# Reading a minibinder interface on a YdhG-like protein

The target is a YdhG-like domain-containing protein from a Chloroflexota bacterium, and the starting design is a 79-residue minibinder.

Target sequence: MAPTARRRTATTVATYIAALPADQARSLRRLRDTILATAPGGVTEVSYGVPGIRFPNGGRVHFGSRRGGLSLYAGHVSALFAHELTGFTIAGTTIHFTPDHELPIALIKRITRAVLARADERAATAKKRR

Starting design: MSDKEILEELMEIAAEYIEEFGPEAEDFEKIFPAGVEMIEDEKIKKKDIENLIKLAKKKAKKSKETLKKLEELEKELNQ

Folding the sequences together gives this model.
Amino acid sequence: MAPTARRRTATTVATYIAALPADQARSLRRLRDTILATAPGGVTEVSYGVPGIRFPNGGRVHFGSRRGGLSLYAGHVSALFAHELTGFTIAGTTIHFTPDHELPIALIKRITRAVLARADERAATAKKRR
Amino acid sequence: MSDKEILEELMEIAAEYIEEFGPEAEDFEKIFPAGVEMIEDEKIKKKDIENLIKLAKKKAKKSKETLKKLEELEKELNQ
Repeated sequence: MAPTARRRTATTVATYIAALPADQARSLRRLRDTILATAPGGVTEVSYGVPGIRFPNGGRVHFGSRRGGLSLYAGHVSALFAHELTGFTIAGTTIHFTPDHELPIALIKRITRAVLARADERAATAKKRR
Repeated sequence: MSDKEILEELMEIAAEYIEEFGPEAEDFEKIFPAGVEMIEDEKIKKKDIENLIKLAKKKAKKSKETLKKLEELEKELNQ
């Protein structure tokens, strides 16, 4: 297996993070813990090879290591924060950050709430289409 | 394999490629979020998956192993 084999085979968010360099591990724990604190009832999981958190209302975020830094996959709601993300590289809807240039706690909380709000909207729409 | 299972496999391949190549995989980084959106919106269409696989094949030039996986997945989709 390639140098990233342990991360690739990790079945939990905790084991994925434990396999990272210390600074990346600390930064992802900070991100994960902030998200969980903002939105009680979130469950950590690894899906599609990428750690994330699934919420009771169907909302999801993913995050992980990449060469050159870390990624937050918050989906389309990321566009709502374009002005607050000026100092960060964005690829499509993926937000790149590093242990030395982290997203502010307040911004992580607002992004999390936006993910939850979008999921509530999807759930309400699905009910109406029954 | 179902269309959804094929899409999920593509997303895993994309995540692995992004993890290994980072900034050089910028266009490839569109595939994972697109897959998540298709699953969350319950709008999984075979043609959209096929288009994503073709994009991935075009952009995965740094890994013969990734290209082989994508070719096998495309074959699976068209069965």

The binder sits on the target mainly through two helices. In helix 1, Glu8, Met11 and Glu12 gather around target Tyr48, while Ile18 and Glu19 meet the loop carrying target Arg66 and Arg67. Helix 2 lays Phe32 against target Tyr48, Val50, His62 and Tyr73, and forms salt bridges from Glu29 to target Arg66 and from Glu40 to target Arg122.

Nothing here is measured: the structures are computed, and every effect on binding is a judgment drawn from how a model rates the predicted interface. Each trial changes the baseline, meaning the best design so far.

## Trial 1: E19V

E19V is predicted to weaken binding. In helix 1, Glu19 hydrogen-bonds to target Tyr16 and pairs its backbone with that of target Arg67. With valine there, the binder cannot be placed reliably. A likely reason is that valine offers no negative charge to this arginine-rich region.

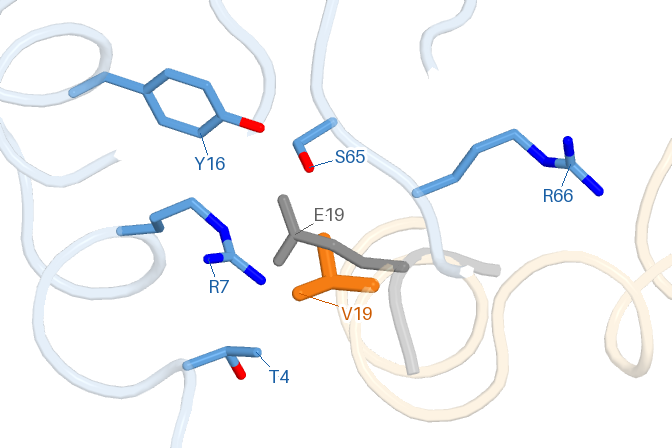
E19V, laid onto the earlier pose near target Arg7, Tyr16 and Arg66, with the old side chain gray, the new one orange and target residues blue. Each close-up shows one of several predicted models, with close polar atoms joined by dashes; some don't hold up in repeat predictions, and the text doesn't count them.

## Trial 2: A15R/E19S

A15R/E19S ranks worse than the baseline. Ala15, in helix 1, only grazes target Tyr48 and Val50, and the variant has no dependable pose. Arginine adds bulk and positive charge while serine removes the acid at 19, so either could be responsible.

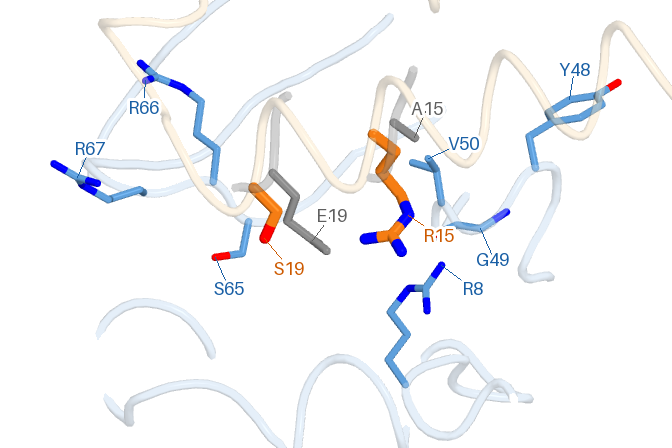
A15R/E19S with target Tyr48, Val50, Arg66 and Arg67.

## Trial 3: E8F

E8F is predicted to destabilize the complex severely. Glu8, in helix 1, rests against target Tyr48. An aromatic ring might seem a natural partner for tyrosine, yet the model no longer settles on a binding position. The lost charge or added bulk may matter, but the contacts do not say which.

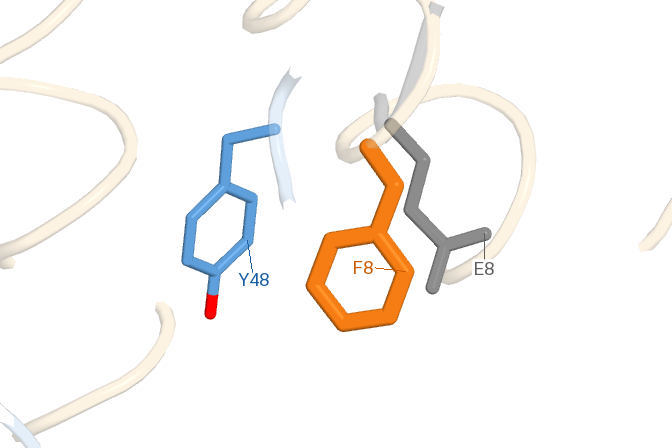
E8F with target Tyr48.

## Trial 4: P23R/F32Y

With P23R/F32Y, the design ranks worse. Pro23, in the loop after helix 1, brushes target Arg66 and Arg67, while Phe32 fills the largely aromatic patch under helix 2. The variant's placement is uncertain. The new arginine could repel those of the target, or the tyrosine hydroxyl could fit the patch poorly.

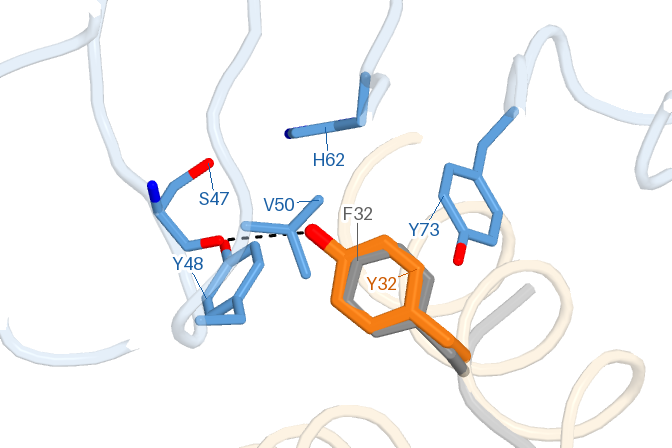
F32Y with target Tyr48, Val50, His62 and Tyr73.

## Trial 5: G22D/E29D

G22D/E29D is predicted to strengthen binding. Loop residue Gly22 lies at the fringe of target Arg66 and Arg67, and Asp22 makes no lasting contact. In helix 2, the shorter Asp29 gives up the salt bridge to target Arg66 in this model, keeps the hydrogen bond to target His96, and settles against target Ala91 and Thr94.

That closer fit may help, although Asp22 could contribute through loop shape or overall charge. Both substitutions enter the baseline.

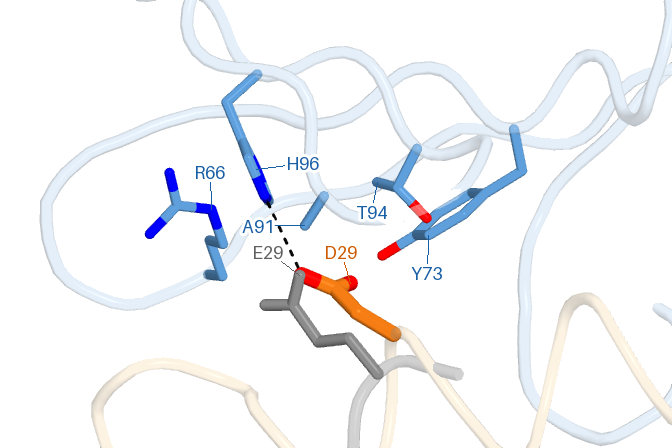
E29D with target Arg66, Ala91, Thr94 and His96.

## Trial 6: E12K/F32Y

E12K/F32Y ranks far worse. Glu12 in helix 1 and Phe32 in helix 2 both lean on target Tyr48, and changing them leaves no trustworthy pose. Reversing a charge near a basic surface is a plausible cost, but it cannot be separated from the added hydroxyl at 32.

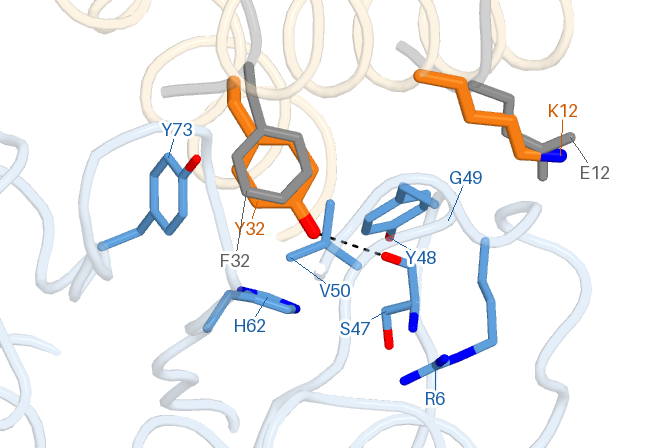
E12K/F32Y with target Tyr48, Val50, His62 and Tyr73.

## Trial 7: E19D/P23Q

E19D/P23Q leaves predicted binding about unchanged. In this baseline's model, Glu19 only skims target Arg67, and Asp19 does likewise. Gln23 lies against that arginine as Pro23 does. Unlike valine and serine, aspartate preserves the charge at 19, which may explain the tolerance. Neither substitution is kept.

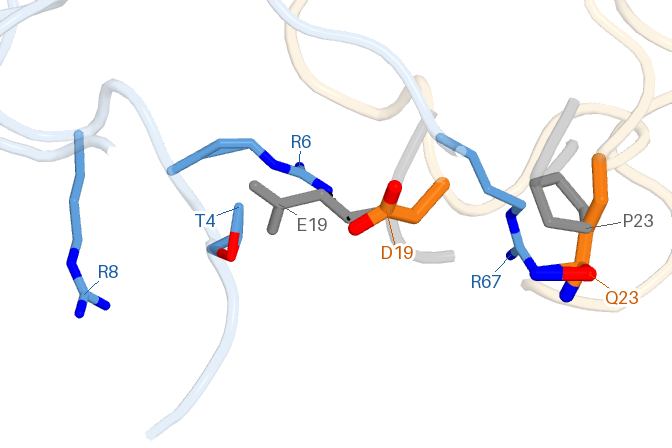
E19D/P23Q with target Arg6, Arg8 and Arg67.

## Trial 8: P33Y

P33Y is predicted to destabilize the complex. Pro33, in helix 2, has only glancing contact with target Tyr73, Thr93 and Thr94. Tyr33 hydrogen-bonds to the backbone of target Tyr73 and Ala74 and presses against target Tyr73, Gly75 and Thr93.

However, binder Phe32 loses target Tyr73, and binder Asp29 loses target Ala91. The large ring seems to make its contacts at its neighbors' expense.

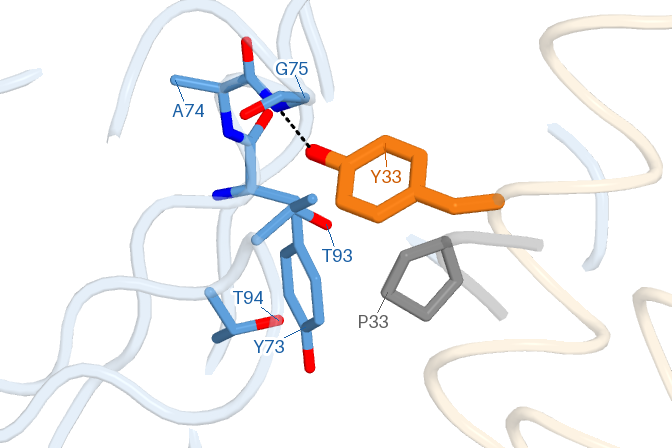
P33Y with target Tyr73, Ala74, Gly75 and Thr93.

## Trial 9: A15L/F32Y

A15L/F32Y is predicted to weaken binding greatly. Leucine enlarges a side chain that just reaches target Tyr48 and Val50, the same residues Phe32 covers, and no reliable pose emerges. Crowding is possible. Every pair containing F32Y has fared poorly, which casts suspicion on that substitution without isolating it.

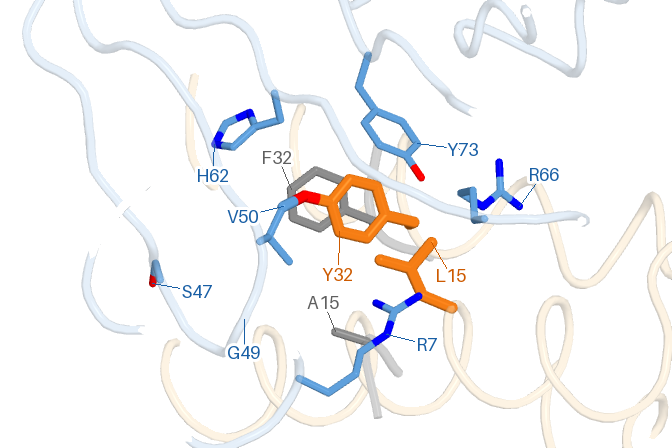
A15L/F32Y with target Val50, His62 and Tyr73.

## Trial 10: P33N

P33N is predicted to stabilize the complex. Where proline makes only faint contact, Asn33 hydrogen-bonds to target Thr93 and Thr94, and binder Asp29 gains a hydrogen bond to target Thr94.

Since tyrosine also removes the proline but ranks worse, the gain probably comes from a compact amide matching the threonine hydroxyls. P33N joins the baseline.

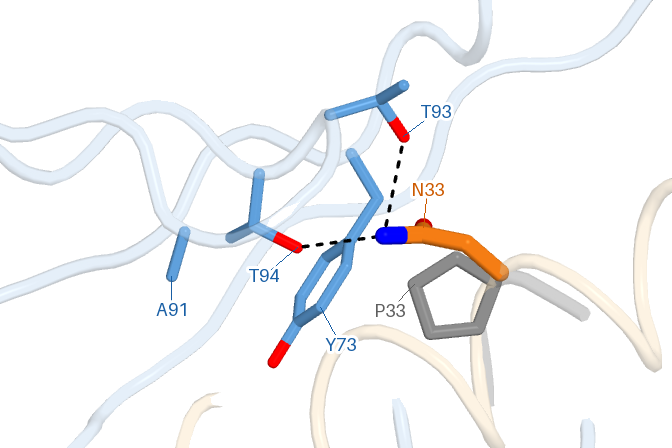
P33N with target Tyr73, Thr93 and Thr94.

## Trial 11: D29Y/K30W

The design ranks far worse with D29Y/K30W. In the current baseline, Asp29 forms a salt bridge with target Arg66 and hydrogen-bonds to target Thr94. Tyr29 reduces the salt bridge to a hydrogen bond, loses the bond to Thr94, and lies against target Tyr73, Ala91, Thr94 and His96. Next along helix 2, Trp30 touches target Gly92 just as Lys30 does.

Although binder Asp22 gains a backbone hydrogen bond to target Arg67, binder Ile18 loses target Arg66 and Arg67, and binder Glu12 loses target Gly49. The bulkier pair may dislodge helix 1.

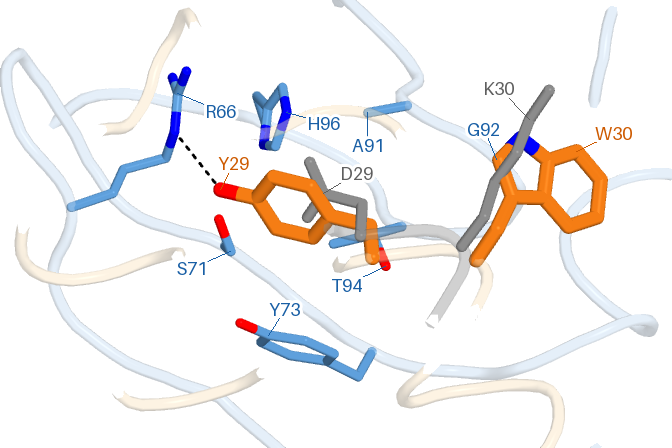
D29Y/K30W with target Arg66, Tyr73, Gly92 and Thr94.

## Trial 12: M11A/E19T

M11A/E19T is predicted to destabilize the complex sharply. Met11 lies on target Tyr48, while Glu19 now forms a salt bridge with target Arg7, touches target Ser65 and pairs backbones with target Arg67. The variant cannot be positioned with confidence. Alanine removes hydrophobic surface and threonine removes the acid, so helix 1 may lose its hold at both sites.

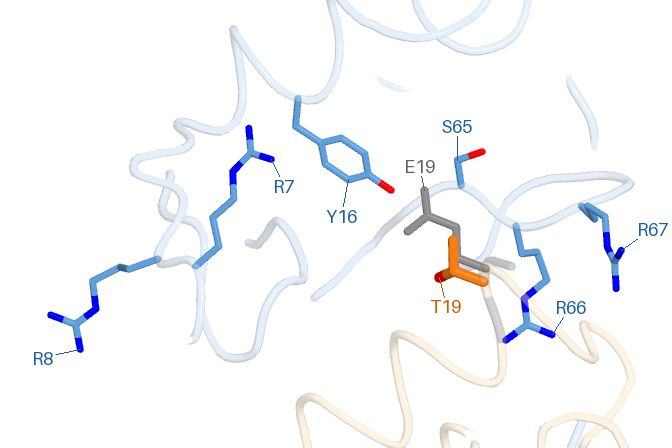
E19T with target Arg7, Ser65 and Arg67.

## Trial 13: V36M/D41N

V36M/D41N ranks better. In helix 2, Val36 scarcely reaches target His62, whereas the longer Met36 rests against it as binder Phe32 loses that contact. Asn41 replaces the salt bridge from Asp41 to target Arg122 with a hydrogen bond. Binder Asn33 also draws closer to target Thr93 and bonds to its backbone.

Helix 2 may be better seated, though neither substitution can take the credit alone. Both are carried forward.

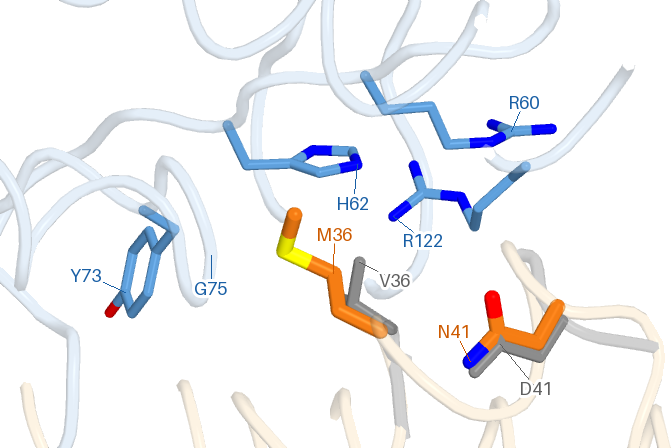
V36M/D41N with target His62 and Arg122.

## Trial 14: E9K/E12L

For E9K/E12L, predicted binding is much weaker. Position 9 in helix 1 makes no persistent contact as either residue. Glu12 lies against target Tyr48 and Gly49, whereas Leu12 touches target Tyr48 and Arg8. In helix 2, Asn33 loses its closer fit with target Thr93, and Glu37 leaves target His76. Removing two acids and adding a base plausibly reduces attraction to this basic surface.

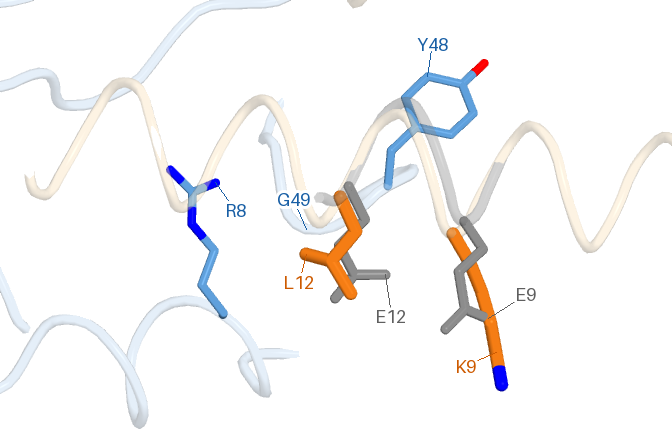
E9K/E12L with target Arg8, Tyr48 and Gly49.

## Trial 15: E12L/D22G

E12L/D22G ranks far below the baseline. Leu12 keeps target Tyr48 but loses Gly49. Asp22 only brushes target Arg67, while Gly22 makes a backbone hydrogen bond to target Arg66. Binder Phe21 and Glu24 gain a backbone hydrogen bond and a salt bridge, respectively, to target Arg67, but binder Ile18 loses its backbone pairing there.

These contacts do not readily explain so large a drop. Again two acids are gone, which may matter more.

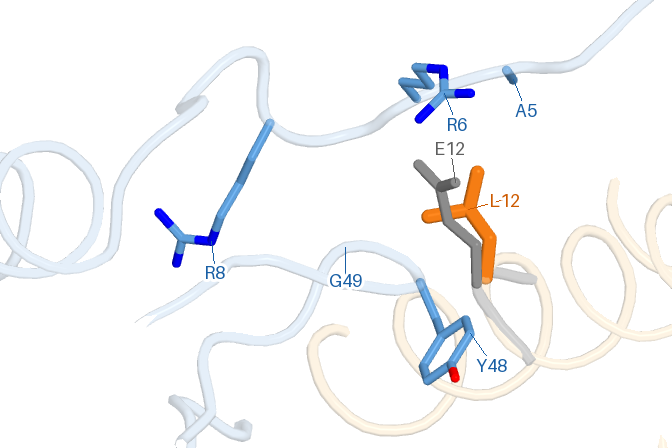
E12L with target Arg8, Tyr48 and Gly49.

## Trial 16: D22E/E37Y

D22E/E37Y is predicted to weaken binding substantially. Asp22 sits at the edge of target Arg67, Glu37 rests on target His76, and the variant yields no credible pose. A longer acid might disturb the loop, or tyrosine might bring too much bulk and too little charge to helix 2. The contacts leave this open.

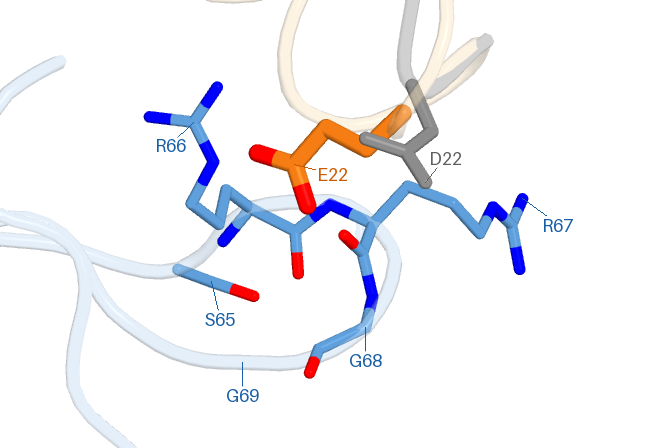
D22E, laid onto the earlier pose, with target Ser65, Arg66 and Arg67.

## The best design

The best design comes from trial 13 and carries G22D/E29D/P33N/V36M/D41N. It ranks far better than the start, and its interface is predicted with confidence.

Final sequence: MSDKEILEELMEIAAEYIEEFDPEAEDFDKIFNAGMEMIENEKIKKKDIENLIKLAKKKAKKSKETLKKLEELEKELNQ

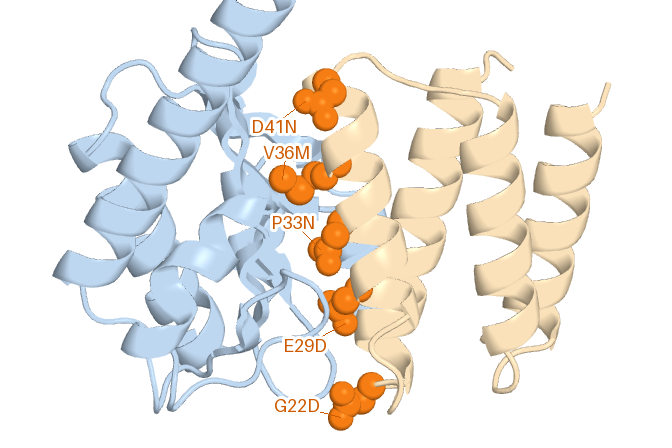
The whole final complex, with the target pale blue, the binder pale orange and side chains that differ from the start as orange spheres.

## What this target wants

The predictions favor an acidic binder with a hydrophobic center. Phe32 covers target Tyr48, Val50 and Tyr73, with Met11 and Ile39 also on Tyr48 and Met36 on target His62. Around them, binder Glu19 pairs with target Arg7 and Arg8, Asp29 with Arg66, and Glu40 with Arg122, while the backbones of Ile18 and Glu19 hold target Arg67.

Facing target Thr93 and Thr94, the models prefer compact polar side chains, Asp29 and Asn33. They also favor keeping glutamate at binder positions 8, 12 and 37, aspartate at 22, an acid at 19 and alanine at 15.

The predictions argue against added positive charge, lost acids in helix 1, and new aromatic bulk or ring hydroxyls at 8, 29, 30, 32, 33 or 37. The evidence is cleanest at 8, 19 and 33, where substitutions are tested alone; elsewhere it rests on pairs.